The target is an FBA_2 domain-containing protein from Caenorhabditis tropicalis.

Target sequence: MEKVTIYASTLDRHEIDYDFIKNFKVLVIEGVTELTIPIIQNLQNQIVHFQLYLNDFLQNPDFIVLIKNWVAKSKPIGSCFTFLCFEDESGLITILNRVRDQIEGAVAGDKCVNIPMSNSTVLKVSYEECTEIKSLIKMTVVPL

Starting nanobody, numbered sequentially like the target: EVQLVESGGGLVQAGGSLRLSCVASGIDFELALLAWYRQPPGNERDWVATILKDRIRYADSVKGRFTVSRDNAKNTLYLQMNSLEPEDTATYYCWDDYSKIWGQGTLVTVSS

The two are predicted to dock like this:
């Protein structure tokens, strides 16, 4: 079990050594650039922390596609992606409401949306405010 | 090397206006999350406003009175402060979130 941190200034899928980074349980991606859905969906690590502001991605239909792909693939318990975003609480609620409204079977909870998956697991999409300027959106697969 | 240099502070009467500037070097200015903070005398640093690309947020205490803007060609972040109150008296700092670098600050004093 190991953790690796990579810096993303201008990533595309051809510049990422997926064979190297897939060997780590925890991947941390830092930087000041945007990531696209093909890059995010190719990451196989159990835990990925996106330490860059992905507001455009989180507000794009591609975020819903990512969630649907996790459900379709039955991602295992302990799978966790975290996303930084620059939003106040009303903006975070808006993101989660879109998830609730566009994902069949999604159930709202306290600061979260729970999406049933096969085999008695739940994909939990939640938010937390960290500072006046920094918030998190978190996708986590947990048992029922 | 990251450098942030604030300017434009001074003494102004209540109800007046000032425009602060922060000239940045050594950062990817157009993509950076940049913020204004202020530190009143004898107090902790308070968040004022933040800009990331086209997204701008303001502290409740300054909404409607302060405006953030930037000039990417000059690598300069601005804070336009209108309807100033004595409670706005502080040293104002710009901040780059990625590098965690502060500027040296510029003092604003608002007299009644």
């Amino acid at each position: 079990m190991e953790k690796v941190t990579i810096y993303a200034s201008t990533l595309d899928r051809h510049e990422i050594d997926y064979d190297f980074i897939k060997n780590f349980k925890v991947l941390v991606i830092e930087g000041v650039t945007e990531l696209t859905i093909p890059i995010i969906q190719n990451l196989q690590n159990q835990i990925v922390h996106f330490q860059l502001y992905l507001n455009d991605f989180l507000q794009n239909p591609d975020f819903i596609v990512l969630i649907k792909n996790w459900v379709a693939k039955s991602k295992p318990i302990g799978s966790c992606f975290t996303f930084l975003c620059f939003e106040d609480e009303s903006g975070l609620i808006t993101i989660l409401n879109r998830v609730r409204d566009q994902i069949e079977g999604a159930v709202a909870g306290d600061k979260c949306v729970n999406i049933p998956m096969s085999n008695s697991t739940v994909l939990k999409v939640s938010y937390e405010e960290c500072t006046e300027i920094k918030s998190l959106i978190k996708m986590t697969v947990v048992p029922l | 090397e990251v450098q942030l240099v604030e300017s434009g502070g001074g003494l102004v009467q209540a109800g007046g206006s000032l425009r602060l500037s922060c000239v940045a070097s050594g950062i990817d200015f157009e993509l950076a999350l940049l913020a204004w903070y202020r530190q009143p005398p004898g107090n902790e640093r308070d968040w004022v406003a933040t800009i990331l690309k086209d997204r701008i947020r303001y502290a409740d205490s300054v909404k409607g009175r302060f405006t953030v803007s930037r000039d990417n060609a000059k690598n300069t972040l601005y804070l336009q402060m209108n309807s100033l109150e004595p409670e706005d008296t502080a040293t104002y700092y710009c901040w780059d979130d990625y590098s965690k670098i502060w500027g040296q600050g510029t003092l604003v004093t608002v007299s009644s």

All structures and outcomes here are computational predictions, with no experimental check behind them.

## Mutant 1: Leu33Ile and Thr50Leu

The predicted affinity of the Leu33Ile/Thr50Leu mutant comes out far behind that of the starting nanobody. Originally, Leu33 in the binder's CDR1 loop rests against target Tyr53 and Phe86, and Thr50 in CDR2 meets target Phe86 and Ile133. Both replacements are hydrophobic, yet the mutant cannot be placed reliably, which suggests that shape matters on this patch. Either mutation could be responsible.

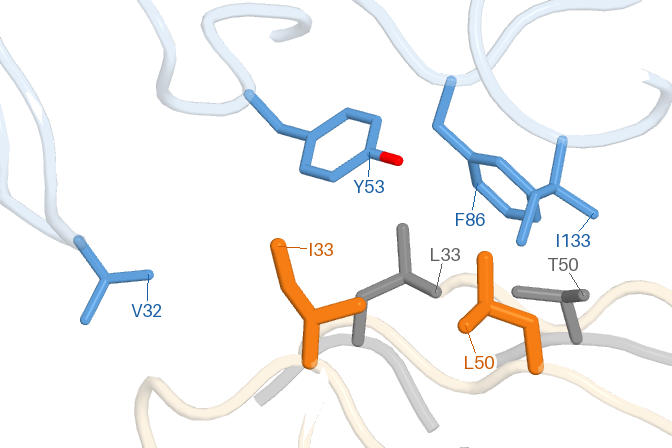
Leu33Ile and Thr50Leu near target Tyr53, Phe86 and Ile133, with old side chains gray, new ones orange and target residues blue. Dashes in these pictures mark polar contacts in a single prediction; a bond that most other predictions lack is treated as absent in the text.

## Mutant 2: Ile56Leu

With Ile56Leu, the nanobody is predicted to bind about as well as before. This CDR2 position only grazes target Phe86 with either side chain, so there is probably little to gain or lose. Binder Asp28 picks up a contact with target Val32, but the starting design remains the current lead.

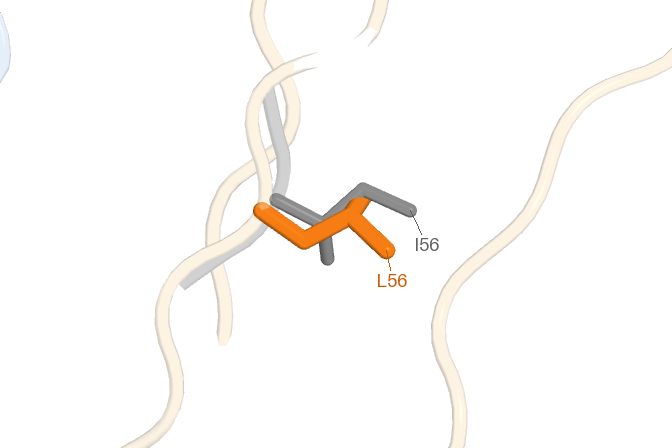
Ile56Leu, with no target residue near enough to be drawn.

## Mutant 3: Leu33Tyr and Lys53Tyr

Leu33Tyr and Lys53Tyr together render the nanobody a much weaker predicted binder. No dependable binding geometry emerges. Removing the charge of binder Lys53 rules out its salt bridges to target Glu34 and Asp56, while a ring at binder position 33 may crowd target Tyr53 and Phe86. The two effects cannot be separated.

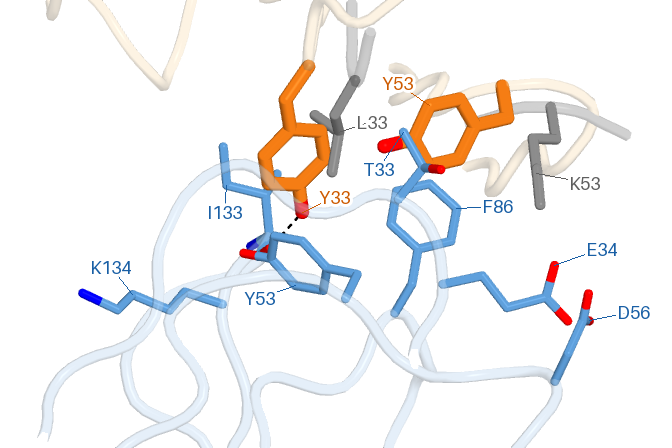
Leu33Tyr and Lys53Tyr beside target Glu34, Tyr53, Asp56 and Phe86.

## Mutant 4: Thr50Ile and Asp97Gln

With Thr50Ile and Asp97Gln, predicted affinity goes up, and this mutant becomes the current lead. Binder Ile50 keeps threonine's contacts with target Phe86 and Ile133 and also reaches Glu132. In CDR3, Asp97 had a hydrogen bond to target Tyr53, whereas the neutral Gln97 lies against that residue.

Elsewhere, binder Tyr37 gains a hydrogen bond to target Glu132, while binder Trp47 and Tyr98 lose target Ile133 and Tyr7, respectively. Shedding a hydroxyl and a charge plausibly suits this largely hydrophobic surface, though the credit belongs to the pair.

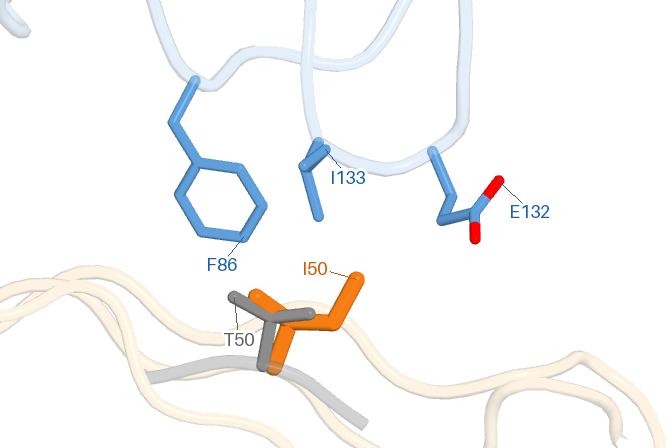
Thr50Ile with target Phe86, Glu132 and Ile133.

## Mutant 5: Leu31Tyr and Gln97Asp

Set against the current lead, Leu31Tyr with Gln97Asp comes out far behind in predicted affinity. Binder residue 31 trades target Val32 for Glu34. The restored Asp97 touches and hydrogen-bonds to target Tyr53 and forms a salt bridge with target Lys134.

Meanwhile, binder Tyr37 and Ile50 lose their hold on target Glu132, and binder Trp95 loses target Ile133. Those losses may outweigh the new polar contacts, so a salt bridge alone is no guarantee of improvement.

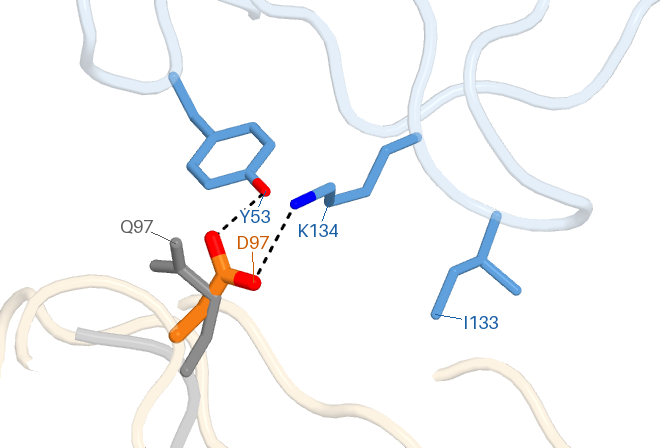
Gln97Asp with target Tyr53, Ile133 and Lys134.

## Mutant 6: Leu33His and Ile56Val

The Leu33His/Ile56Val mutant is predicted to bind far worse. In the current lead, binder Leu33 nestles among target Tyr53, Phe86 and Ile133, while binder Ile56 is peripheral. Putting polar histidine in that hydrophobic cluster seems the likelier problem, but the mutations come together and the resulting complex is too uncertain to inspect.

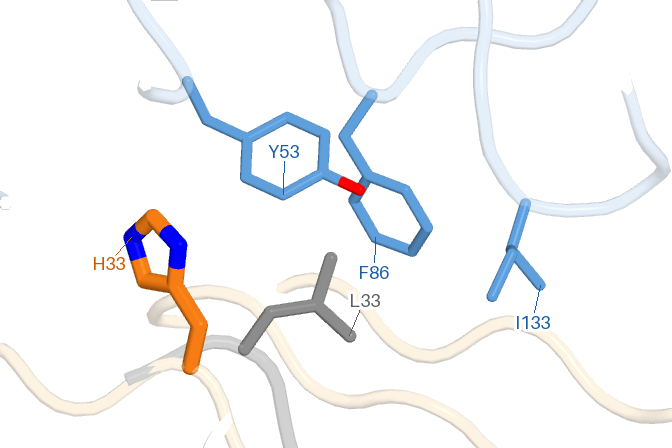
Leu33His among target Tyr53, Phe86 and Ile133.

## Mutant 7: Leu31Val and Leu52Gly

Leu31Val plus Leu52Gly makes the modelled binding much weaker. Binder Leu31 had touched target Val32, and binder Leu52 had covered target Tyr53 and Phe86. Valine shortens the first side chain, while glycine removes the second and may loosen CDR2. Lost hydrophobic contact is a reasonable guess, though the mutant has no trustworthy placement to confirm it.

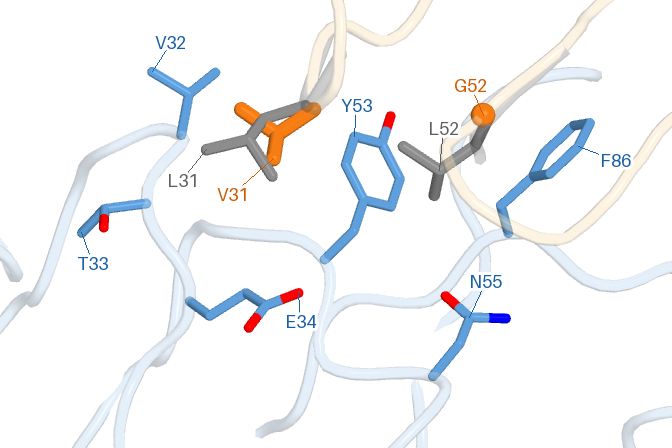
Leu52Gly and Leu31Val, laid onto the earlier design's pose, near target Val32, Tyr53 and Phe86.

## Mutant 8: Ile50Met

Ile50Met sends predicted affinity sharply down. Methionine still meets target Phe86 and Ile133 but misses Glu132, which also loses its hydrogen bond from binder Tyr37. Binder Leu33 comes away from target Phe86 and Ile133 too.

Binder Trp47 and Tyr98 regain target Ile133 and Tyr7, apparently without compensating. The flexible, unbranched methionine may support the neighbouring contacts less well than isoleucine does.

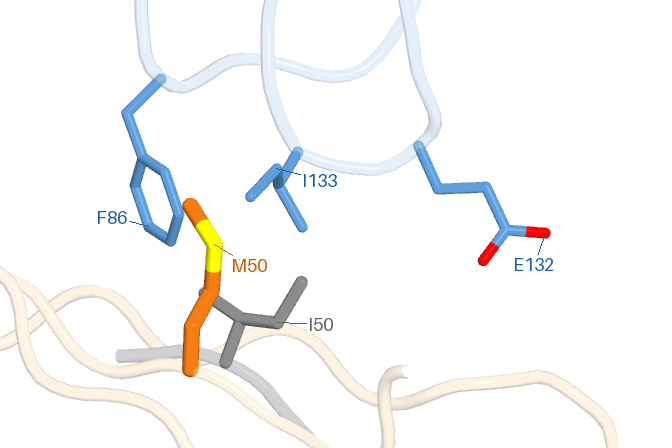
Ile50Met beside target Phe86, Glu132 and Ile133.

## Mutant 9: Ile50Leu

The computed affinity of Ile50Leu falls far short of the current lead's. Leucine touches the same target residues as isoleucine, namely Phe86, Glu132 and Ile133, so the contacts do not explain the drop. Because the two side chains differ only in branching, the site seems sensitive to exact shape.

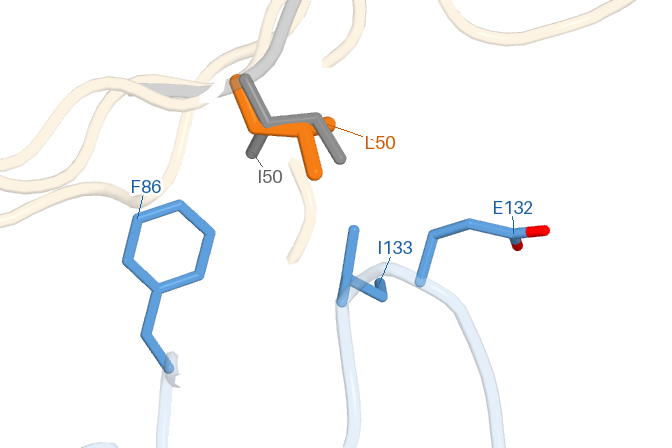
Ile50Leu beside target Phe86, Glu132 and Ile133.

## Mutant 10: Leu31Phe and Leu33Glu

For Leu31Phe with Leu33Glu, the predicted interface is far weaker. The nanobody finds no well-defined position on the target. Glutamate would bring a charge to where binder Leu33 meets target Tyr53, Phe86 and Ile133, and stripping water from a carboxylate is costly. The bulkier binder Phe31 could also fit poorly near target Val32.

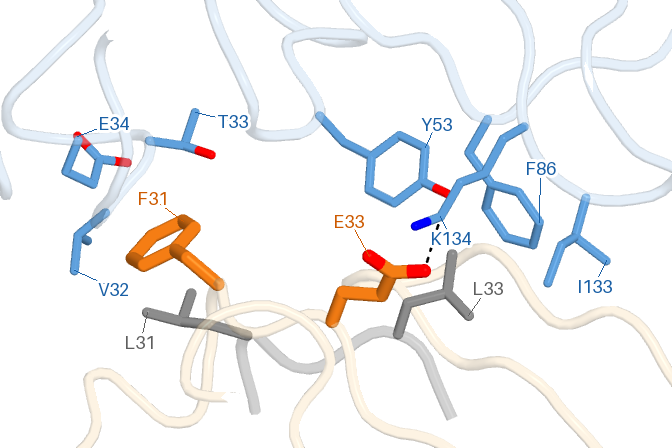
Leu33Glu and Leu31Phe near target Val32, Tyr53, Phe86 and Ile133.

## Mutant 11: Ile50Tyr

Ile50Tyr renders the nanobody a stronger predicted binder, and the current lead now carries Tyr50 and Gln97. Tyrosine retains the contacts with target Phe86, Glu132 and Ile133. Binder Arg57 now leans on target Glu132, and binder Leu31 reaches target Thr33 and Glu34, although the hydrogen bond from binder Tyr37 to target Glu132 disappears.

This single mutation earns the credit. Its broad, rigid ring may fill the space beside target Phe86 more fully and help seat the surrounding loops.

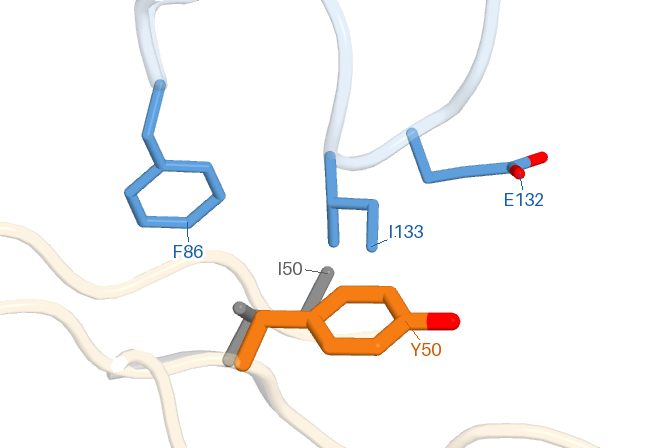
Ile50Tyr beside target Phe86, Glu132 and Ile133.

## Mutant 12: Tyr98Phe

Predicted affinity drops steeply with Tyr98Phe. In CDR3, Tyr98 lies against target Gly31 and Val32, whereas phenylalanine touches target Val32 and Tyr53. Binder Gln97 gains target Ile133, but binder Trp95 loses it, and binder Leu31 leaves target Thr33 and Glu34.

Only a hydroxyl has gone, and it has no identified hydrogen bond to the target. It may instead help position the ring, with consequences across the interface.

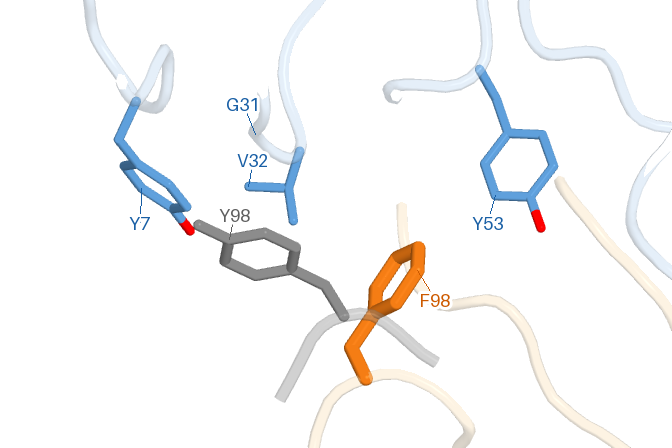
Tyr98Phe with target Tyr7, Gly31, Val32 and Tyr53.

## Mutant 13: Tyr50His and Ile56Asn

Tyr50His with Ile56Asn trails the current lead by a wide margin in predicted affinity. No reliable complex is obtained. Histidine is smaller and more polar than tyrosine and may cover target Phe86, Glu132 and Ile133 poorly. Binder position 56 has little target contact, but asparagine there could still disturb CDR2.

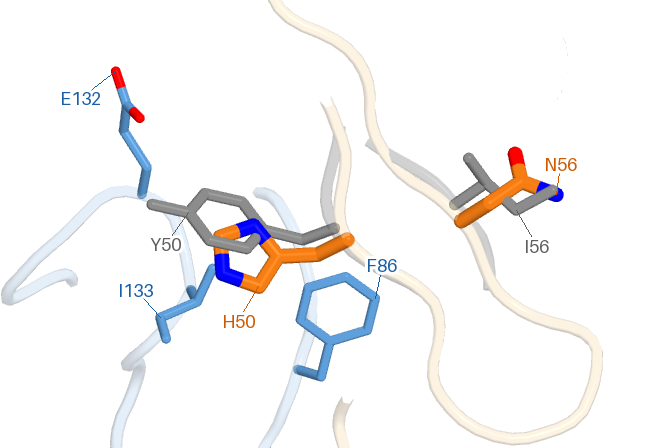
Tyr50His and Ile56Asn with target Phe86, Glu132 and Ile133.

## Mutant 14: Leu31Ile and Tyr50Arg

With Leu31Ile and Tyr50Arg, the nanobody is expected to bind far worse. Arginine might look like a partner for target Glu132, but it also brings charge next to the hydrophobic Phe86 and Ile133. Binder Ile31 changes the branching beside target Thr33 and Glu34. The modelled arrangement is too uncertain to show which matters more.

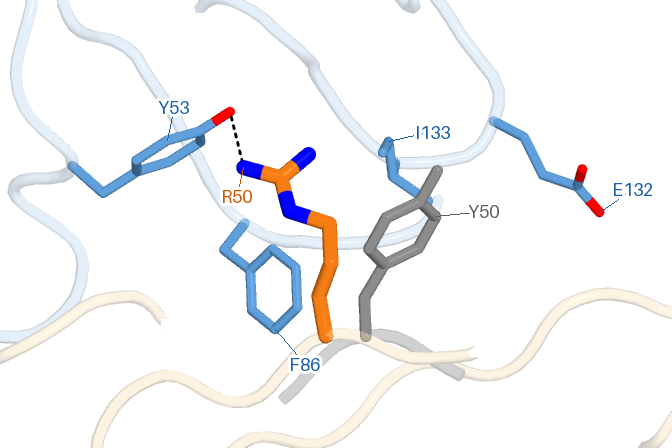
Tyr50Arg with target Tyr53, Phe86, Glu132 and Ile133.

## Mutant 15: Asp28Pro and Tyr50Thr

Asp28Pro and Tyr50Thr leave the nanobody much weaker in predicted binding. Binder Asp28 had hydrogen-bonded to target Thr10 and touched Leu11, and proline exchanges both for target Val32. Binder Thr50 keeps target Phe86 and Ile133 but misses Glu132, and binder Leu31 loses target Thr33. Both mutated sites give up contacts, so either could contribute.

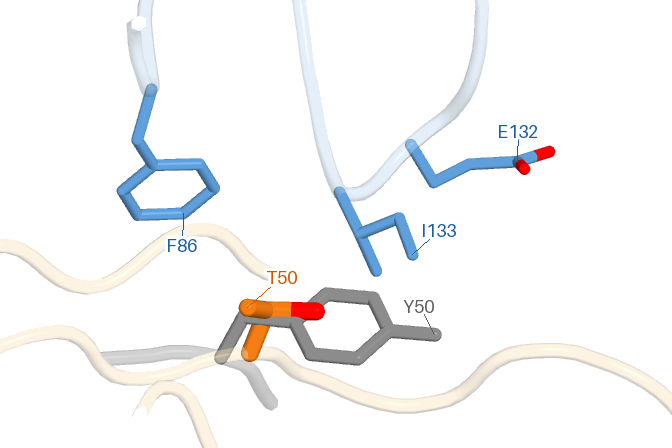
Tyr50Thr with target Phe86, Glu132 and Ile133.

## Mutant 16: Tyr50Thr

Tyr50Thr alone takes predicted affinity a long way down. Threonine holds on to target Phe86 but loses Glu132 and Ile133. Binder Leu31 comes off target Thr33 and Glu34, and binder Arg57 no longer leans on target Glu132. This mutation is therefore enough for a large loss without Asp28Pro, probably because threonine cannot fill the ring's space.

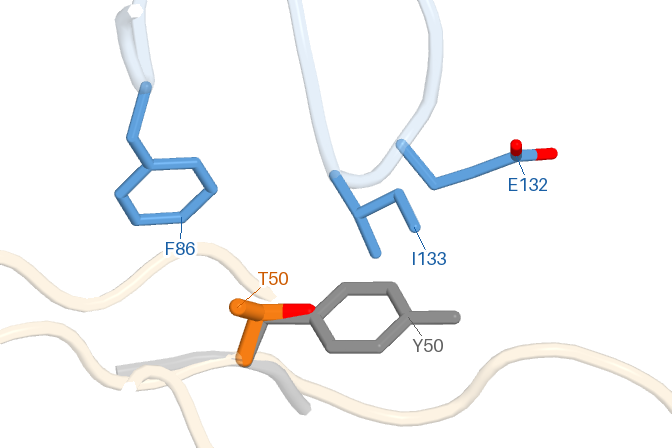
Tyr50Thr beside target Phe86, Glu132 and Ile133.

## Mutant 17: Ile51Leu

The predicted affinity of Ile51Leu comes out roughly even with the current lead's, and the mutation is not kept. Binder Ile51 only brushes target Phe86, and leucine makes no consistent target contact. A conservative swap seems tolerable here because the side chain contributes so little to the interface.

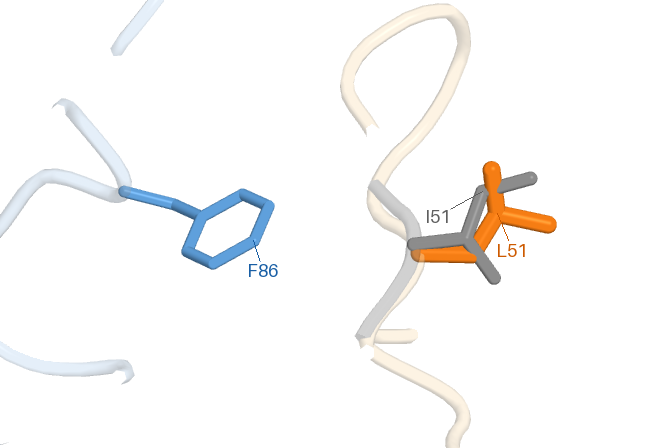
Ile51Leu near target Phe86.

## Mutant 18: Leu52Asn

The Leu52Asn mutant is predicted to bind far worse. Binder Leu52 lies against target Tyr53 and Phe86, and with asparagine no convincing complex is found. The two side chains have broadly similar outlines, which suggests that these aromatic residues need a nonpolar partner. That also fits the earlier mutant containing Leu52Gly.

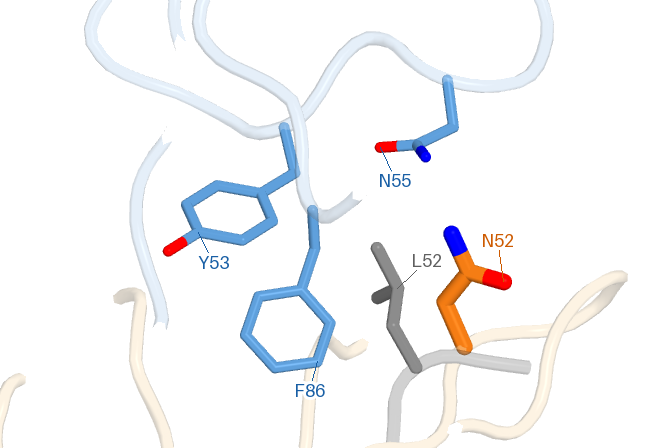
Leu52Asn with target Tyr53, Asn55 and Phe86.

## The final design and what the target favors

The best design is mutant 11, which differs from the start by Thr50Tyr and Asp97Gln. It is predicted to bind far better than the starting nanobody, and its interface is modelled with confidence.

Final sequence: EVQLVESGGGLVQAGGSLRLSCVASGIDFELALLAWYRQPPGNERDWVAYILKDRIRYADSVKGRFTVSRDNAKNTLYLQMNSLEPEDTATYYCWDQYSKIWGQGTLVTVSS

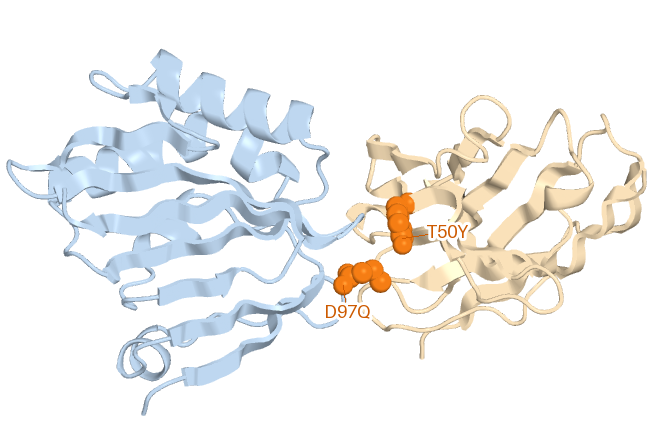
The whole final complex, with the target pale blue, the binder pale orange and the side chains changed by Thr50Tyr and Asp97Gln as orange spheres.

The predictions favor closely fitted hydrophobic cover over target Tyr53, Phe86 and Ile133, supplied by binder Leu33, Tyr50 and Leu52, with Trp95 and Gln97 alongside. Tyrosine is the best residue tried at position 50, ahead of isoleucine, while leucine, methionine and threonine do poorly. Leucine is the safe choice at 33 and 52, although position 33 is only tested in double mutants, as is the preference for neutral Gln97.

Around that core, the favored design keeps binder Tyr98 against target Gly31 and Val32, binder Leu31 against target Thr33 and Glu34, and binder Asp28 hydrogen-bonded to target Thr10. Binder Lys53 forms salt bridges with target Glu34 and Asp56, binder Arg55 pairs with target Glu87, and binder Arg57 hydrogen-bonds to the backbone of target Glu132. These basic residues look well matched to the acidic rim, though none is tested alone.

The predictions argue against placing charged or small polar side chains in the core, trimming Leu52, or removing the hydroxyl of Tyr98. Swapping isoleucine for leucine makes little difference at peripheral binder positions 51 and 56, but at position 50 even that change in shape is one to avoid.